# A nanobody against a DUF2489 domain from Undibacterium

This site on the DUF2489 domain-containing protein from Undibacterium mixes two kinds of chemistry. Its helices and loops set acidic side chains next to aliphatic and aromatic ones, so a binder has to cover nonpolar surface without leaving nearby charges cut off from water and unpaired.

Target sequence: MNHEDYVQSVHGQIVKTAMAMQSGEMSYLLGARKLDALRHEASVKNDDEDFMVFVAIASDTDDFPLGTVREYWDKDALAKLQPEIDAAETWAREHSEHICAKLIRRFS

Starting nanobody (VHH): EVQLVESGGGLVQAGGSLRLSCVASGIDIKLRLMAWYRQPPGNERDWVATIAIRSTLYADSVKGRFTVSRDNAKNTLYLQMNSLEPEDTATYYCWDILWDIWGQGTLVTVSS

Backbone model:
Amino acid sequence: MNHEDYVQSVHGQIVKTAMAMQSGEMSYLLGARKLDALRHEASVKNDDEDFMVFVAIASDTDDFPLGTVREYWDKDALAKLQPEIDAAETWAREHSEHICAKLIRRFS
Amino acid sequence: EVQLVESGGGLVQAGGSLRLSCVASGIDIKLRLMAWYRQPPGNERDWVATIAIRSTLYADSVKGRFTVSRDNAKNTLYLQMNSLEPEDTATYYCWDILWDIWGQGTLVTVSS
Repeated sequence: MNHEDYVQSVHGQIVKTAMAMQSGEMSYLLGARKLDALRHEASVKNDDEDFMVFVAIASDTDDFPLGTVREYWDKDALAKLQPEIDAAETWAREHSEHICAKLIRRFS
Repeated sequence: EVQLVESGGGLVQAGGSLRLSCVASGIDIKLRLMAWYRQPPGNERDWVATIAIRSTLYADSVKGRFTVSRDNAKNTLYLQMNSLEPEDTATYYCWDILWDIWGQGTLVTVSS
């Protein structure tokens, strides 16, 4: 795969991720982590304004157990933390759902 | 009406310090994702720093010299700039990411 084809495939992954966040298939916290990582391969500026919101969300929530890593956490600790994770999810959606639409338009 | 108003810019010698303010009205900046950007004369706008709830991010070029903070009581975002260099000369803007609102900017000139 040449570089241009790879970058186009990354653009496709950005769109699929943003759509999954909008539909609820992927959480905004997990989606932010994925979009933060994908930006490095998308041929965009490191400080691209459309990605900076996801960089910030990922950084602010990087210590939360999300996805399969939750299986390794103590149940009582996880239950105590869960309200904070839920609040962060709401906060992340509020700050970034309109940017998901921008990413879809930009990279489609 | 939501507004962001930057102030505190001016002329300063290299090695000096300056604190910029961004006063917000019409919104509460508590818990907001907010950022500082700067535009050097004749150049594109560059990211400086972003402040979230628990974390703060800095561009490599300013890390260790600049500090962003907020004062919720005054509804004000600050950028403390230390060890200023001529390359820091720019118009500095604050940005509310949720509302996509920019201030008018404040000019910082660092002389040798």

All structures here, and all verdicts on whether an edit strengthens, weakens or preserves binding, come from computation rather than measurement. Residues are numbered sequentially along each chain, not by an antibody scheme. Every edit is in the binder, and each mutant is built on and compared with the incumbent, the best design at that point.

## CDR2 and the surface around target D60

L57→E seems to diminish predicted affinity. The binder's leucine lies against target V55, A56 and S59. Glutamate hydrogen-bonds to S59 but leaves the two nonpolar residues, and the new bond probably does not make up for uncovering them.

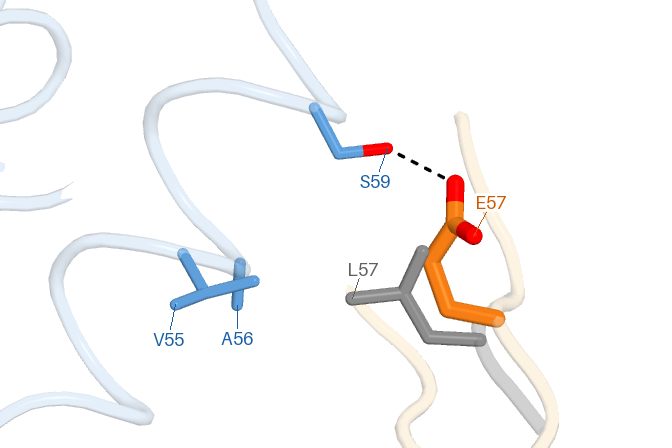
L57→E beside target V55, A56 and S59, with the old side chain in gray, the new one in orange and target residues in blue. Each close-up shows one of several predicted models, with close polar atoms joined by dashes; some don't hold up in repeat predictions, and the text doesn't count them.

Modelled engagement of the target by the S55→G variant wanes. Serine hydrogen-bonds to target D60 through both its side chain and its backbone, whereas glycine keeps only the backbone bond. Binder I53 also loses its backbone bond to D60. A small hydroxyl is a natural partner for a carboxylate, and removing it may also loosen the loop.

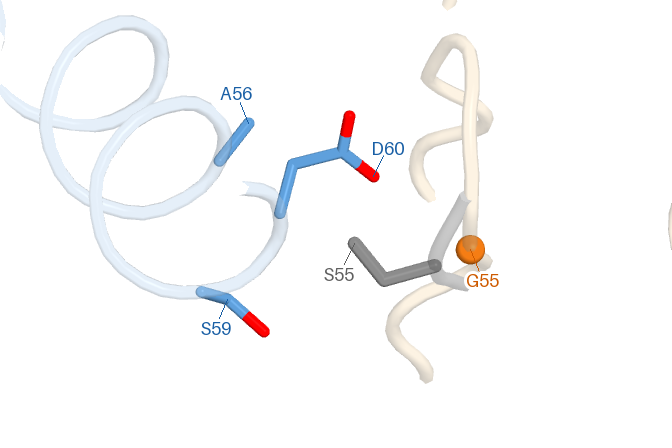
S55→G with target A56, S59 and D60.

The predicted effect of A52→S on binding is detrimental. Alanine rests against target D60 and W91. Serine stays on W91 and hydrogen-bonds to D60, while binder Y37 gains a bond to the backbone of target D47. These contacts do not explain the loss, though a hydroxyl may be costly to bury here.

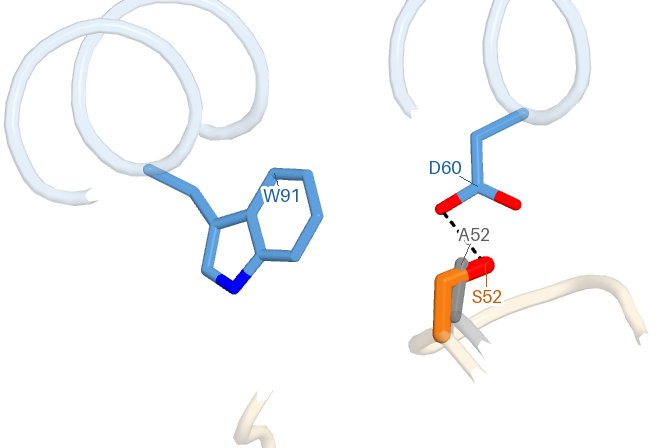
A52→S with target D60 and W91.

Computed against the incumbent, R54→P is strongly negative for binding, and the model cannot place the mutant reliably. The binder's arginine hydrogen-bonds to target D60, lies along D60 and F64, and forms salt bridges with D63 and E84. Proline has neither the charge nor a backbone NH, and it may also distort the loop.

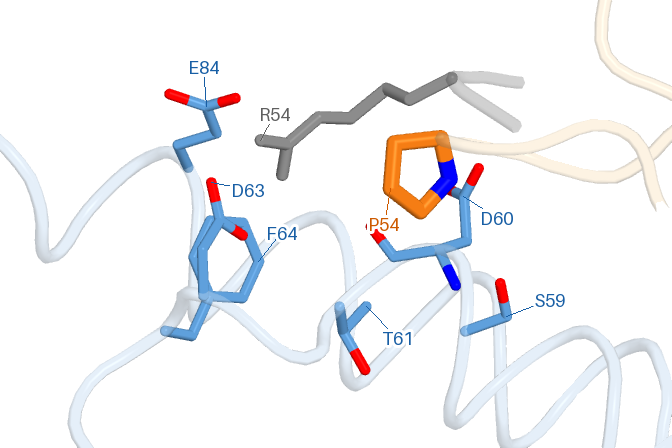
R54→P laid onto the earlier design's pose, with target D60, D63, F64 and E84.

What A52→N does is sharply reduce predicted binding. No dependable complex emerges, so there are no new contacts to read. Together with the serine result, this suggests that the space between target D60 and W91 suits a methyl group better than anything larger and more polar.

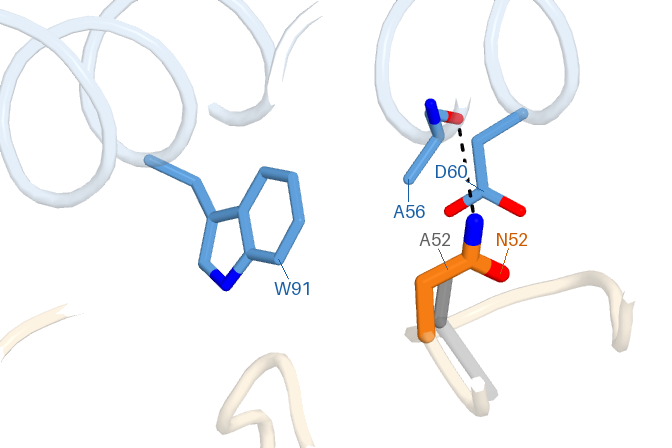
A52→N with target A56, D60 and W91.

A52→K + I53→M raises a flag for a possible large loss of predicted affinity. The modelled binding mode is again uncertain. In the incumbent, both binder residues touch target W91, and the I53 backbone bonds to D60. Crowding by lysine would fit the other results at position 52, but the two edits cannot be separated.

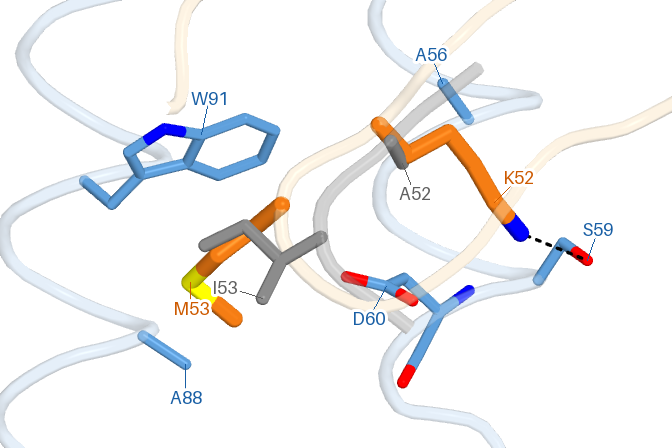
A52→K + I53→M with target A56, D60 and W91.

R54→S seems to lower predicted affinity. Serine still hydrogen-bonds to target D60 through backbone and side chain, but it reaches none of D63, F64 or E84. The loss is milder than with proline, which suggests that the backbone bond and the long cationic side chain each contribute.

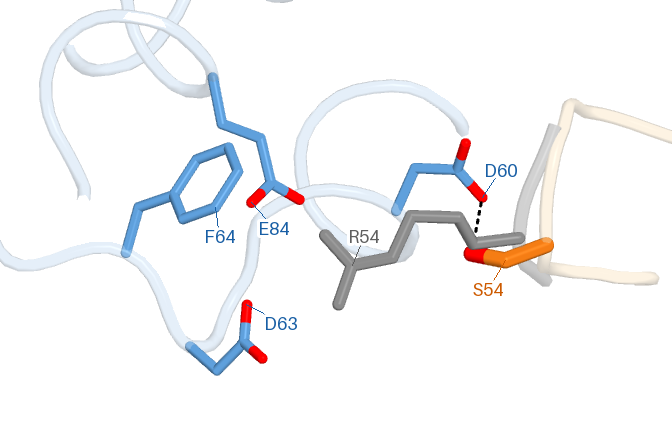
R54→S with target D60, D63, F64 and E84.

## The helical face around target A56

Predicted engagement by the L33→W variant falls steeply, leaving no trustworthy model of the complex. This CDR1 leucine fits among target A56, W91 and H95. Tryptophan is also hydrophobic, but its rigid double ring is probably hard to accommodate there.

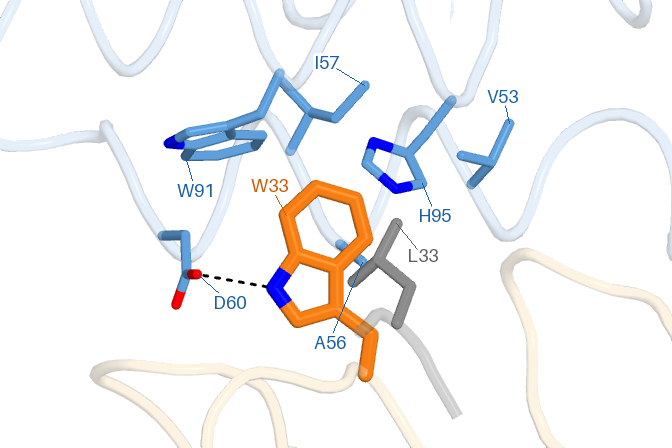
L33→W with target A56, W91, H95 and their neighbors.

The effect of T50→V on computed binding is unfavorable. Both side chains only graze target M52 and A56, and in the mutant binder L57 slips off A56. Swapping a hydroxyl for a methyl thus adds no real contact, and the cost may come indirectly through the neighboring packing.

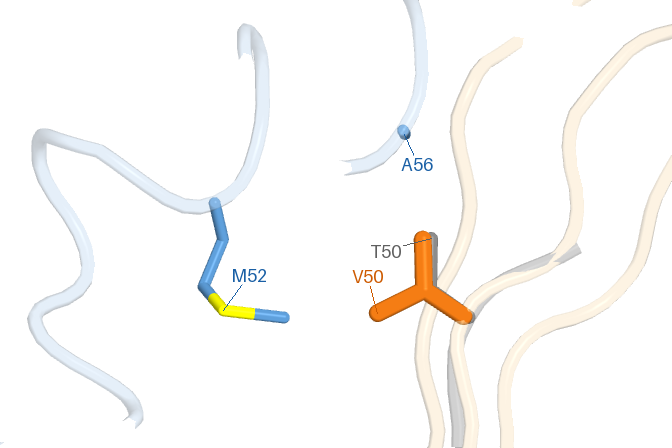
T50→V with target M52 and A56.

Set against the incumbent, L33→Y computes as roughly flat for binding. Tyrosine keeps target A56 and W91, gives up H95, reaches I57 and hydrogen-bonds to D60. Binder S55 and Y37 gain hydrogen bonds too, but binder A52 loses D60 and W91, and L57 loses A56. Gains and losses appear to cancel, and the starting design remains the incumbent.

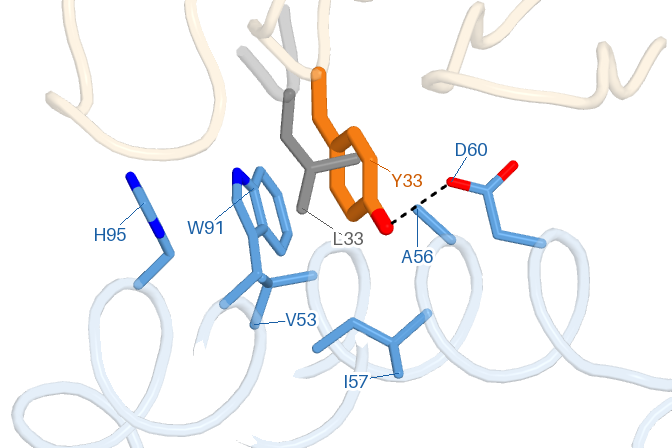
L33→Y with target A56, I57, D60, W91 and H95.

## CDR3, CDR2 and the helix bearing target W91

What I53→P + L98→K does is boost predicted binding, and both edits are carried forward. Proline stays against target W91 while giving up the backbone bond to D60, and binder A52 loses its W91 contact. Lysine keeps the leucine's contact with target H95 and adds packing and a salt bridge with E94. Binder I97 also gains a backbone bond to target H98. Proline may stiffen CDR2 and lysine suits an acidic neighbor, but neither can be credited alone.

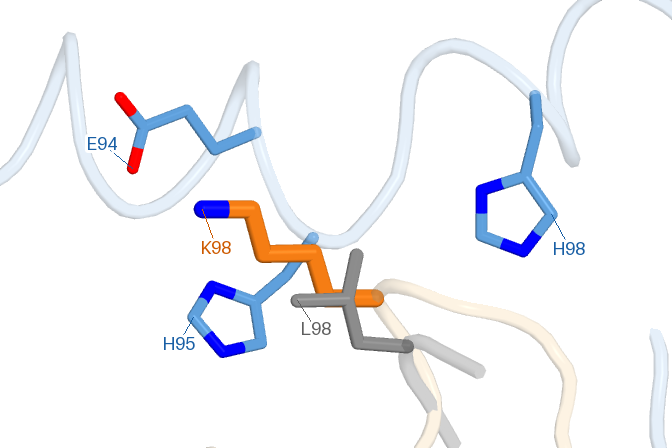
L98→K with target E94, H95 and H98.

I97→A is flagged as a possible gain in predicted affinity and joins the incumbent. Alanine drops the isoleucine's contact with target V53 but keeps the backbone bond to H98. Binder A52 returns to target W91. In the framework, binder D46 moves away from the like charge of target D47, although the E44 salt bridge to target K45 and the W47 backbone bond to target D47 are lost. A smaller side chain may let the whole binder settle more comfortably.

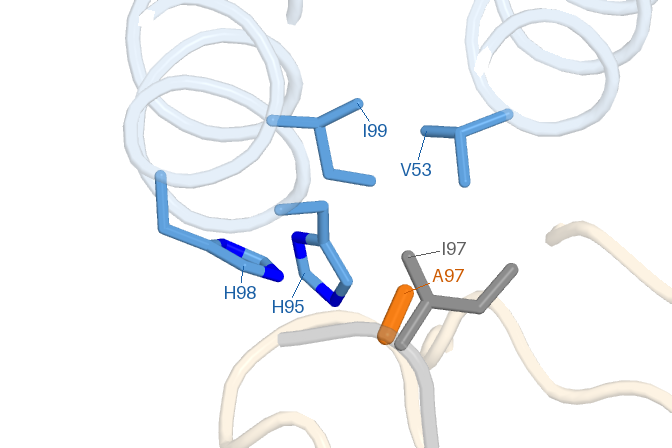
I97→A with target V53, H95 and H98.

## The nonpolar stretch from target M52 to H95

L33→F seems to weaken predicted affinity greatly. Phenylalanine touches the same target residues as leucine, A56, W91 and H95, but the backbone bond to H95 that the incumbent now makes is gone. Binder A52 leaves W91, and binder D46 again approaches target D47. A ring may disturb the fit, and this one lacks the hydroxyl with which tyrosine, in an earlier background, reached D60.

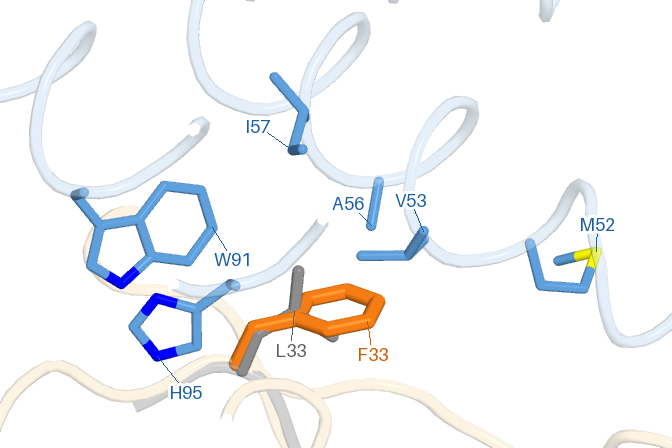
L33→F with target A56, W91, H95 and their neighbors.

Modelled engagement by the L57→D + W95→L variant drops sharply. Binder L57 covers target V55, A56 and S59, and binder W95 by now rests on target V53. Neither replacement holds a lasting contact. The framework regains its bonds to target K45 and D47 along with the like-charge approach, and binder K98 loses its salt bridge to E94. The aspartate echoes the earlier glutamate at position 57, but its share of the loss is unknown.

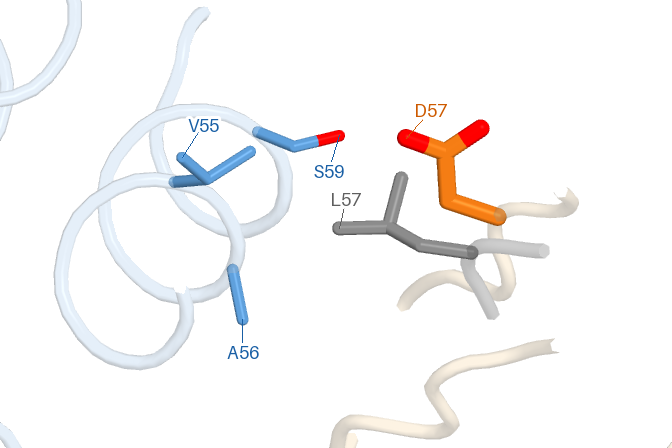
L57→D with target V55, A56 and S59.

The computed effect of A97→Y on binding is detrimental. Tyrosine keeps the backbone bond to target H98 and adds contact with M52 and V53. However, binder A52 comes off W91, and binder D46 and W47 return to their earlier arrangement at target D47. This resembles the design with isoleucine here, suggesting that bulk at position 97 buys local contact at the expense of the overall fit.

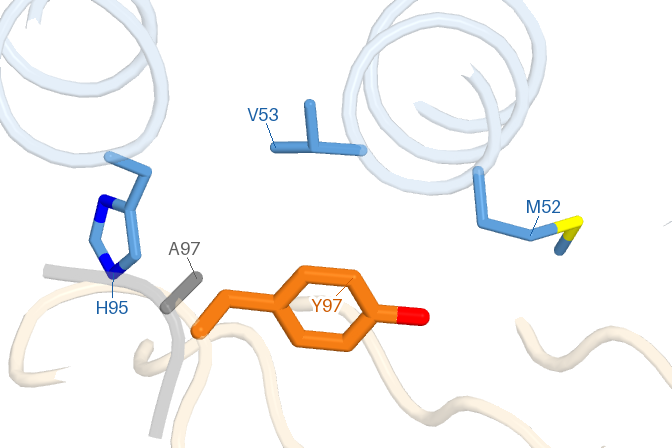
A97→Y with target M52, V53 and H95.

Compared with the incumbent, L33→P is computed to be very negative for binding, with no convincing docked arrangement. Proline is unlikely to reach across target A56, W91 and H95 as leucine does. It also constrains the backbone at a position that hydrogen-bonds to H95.

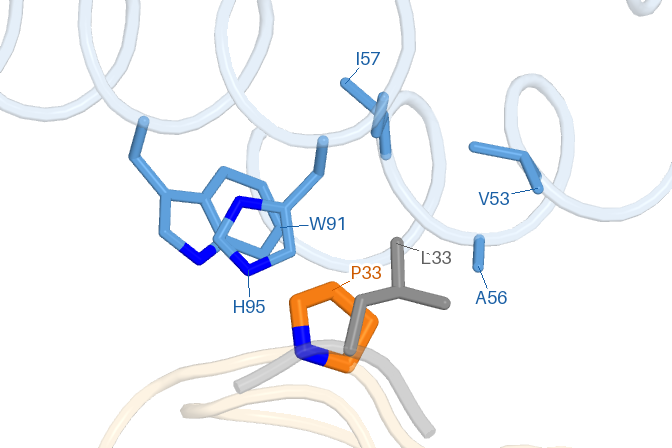
L33→P laid onto the earlier design's pose, with target A56, W91 and H95.

What L33→N does is cut predicted binding heavily. Asparagine preserves both the contact and the backbone bond with target H95, yet it loses A56 and W91, and binder D46 again nears target D47. Its size is close to leucine's, so the result points to a need for nonpolar surface at this position.

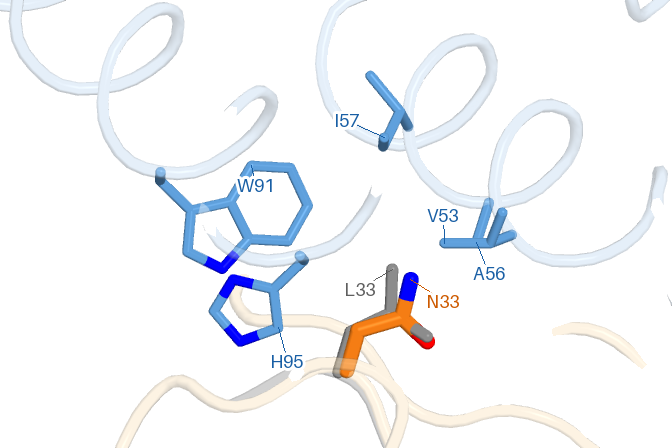
L33→N with target A56, W91 and H95.

## The CDR1 and CDR3 edges

L31→G draws a flag for a possible gain in predicted affinity, and the mutant becomes the incumbent. Leucine and glycine both meet the target only through a backbone bond to W91, so the contacts do not account for the improvement. Glycine may ease the loop's conformation or simply remove an idle hydrophobic side chain.

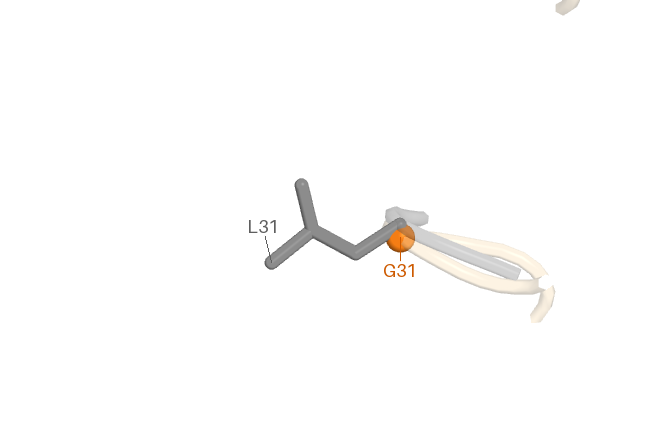
L31→G, with no target residue near enough to be drawn.

K98→S seems to leave predicted affinity about intact, and lysine is retained. Serine still touches target H95 but loses the packing and salt bridge with E94, while binder L33 picks up target I57. The salt bridge therefore looks dispensable, which cautions against attributing the earlier gain from I53→P + L98→K to it.

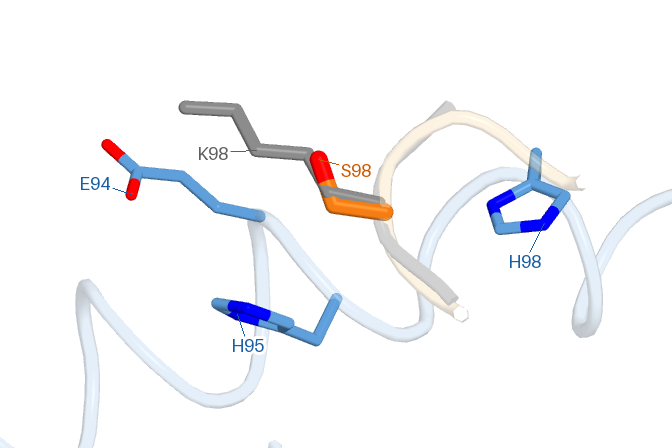
K98→S with target E94, H95 and H98.

## The whole interface

The best design overall carries L31→G + I53→P + I97→A + L98→K. It is predicted to bind far better than the starting nanobody, and its interface is modelled with confidence.

Final sequence: EVQLVESGGGLVQAGGSLRLSCVASGIDIKGRLMAWYRQPPGNERDWVATIAPRSTLYADSVKGRFTVSRDNAKNTLYLQMNSLEPEDTATYYCWDAKWDIWGQGTLVTVSS

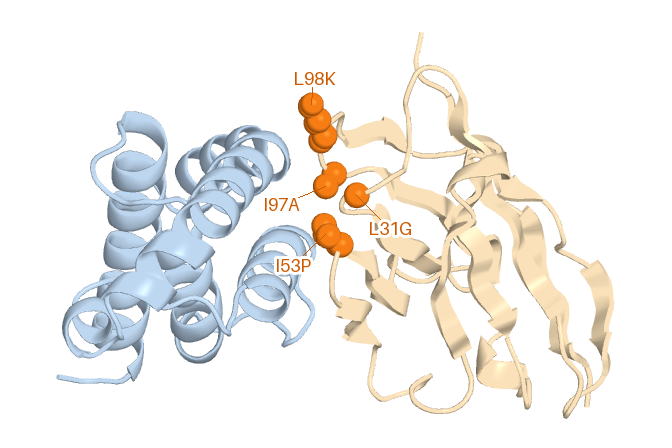
The final complex, with the target in pale blue, the binder in pale orange and side chains that differ from the start as orange spheres.

## What the target wants

Around target D60, the predictions favor a CDR2 with three distinct side chains: a small nonpolar A52 between D60 and W91, a long cationic R54 reaching D63, F64 and E84, and the S55 hydroxyl bonding to D60. Proline is accommodated at binder position 53 but not at 54.

On the nonpolar face, they favor leucine at binder position 33, against target V53, A56, W91 and H95, and at 57, against V55, A56 and S59. Tyrosine is the only tested substitute at 33 that holds level, perhaps because its hydroxyl finds D60. Binder T50 fares better than valine despite its marginal contact.

Where the binder hydrogen-bonds through its backbone, at position 31 to target W91 and at 97 to H98, the predictions favor small residues, glycine and alanine respectively. Position 98 accepts lysine or serine. In the final model, binder R45, D46 and D100 also pair with target E49, K45 and K102, and binder Y37 and W47 add framework contact, though none of these is tested by an edit.

The predictions argue against acids at binder position 57, larger or polar residues at 52, bulk at 97, and tryptophan, phenylalanine, proline or asparagine at 33. An extra hydrogen bond or a larger contact patch is not enough to improve a design here, particularly when it displaces nonpolar packing that is already in place.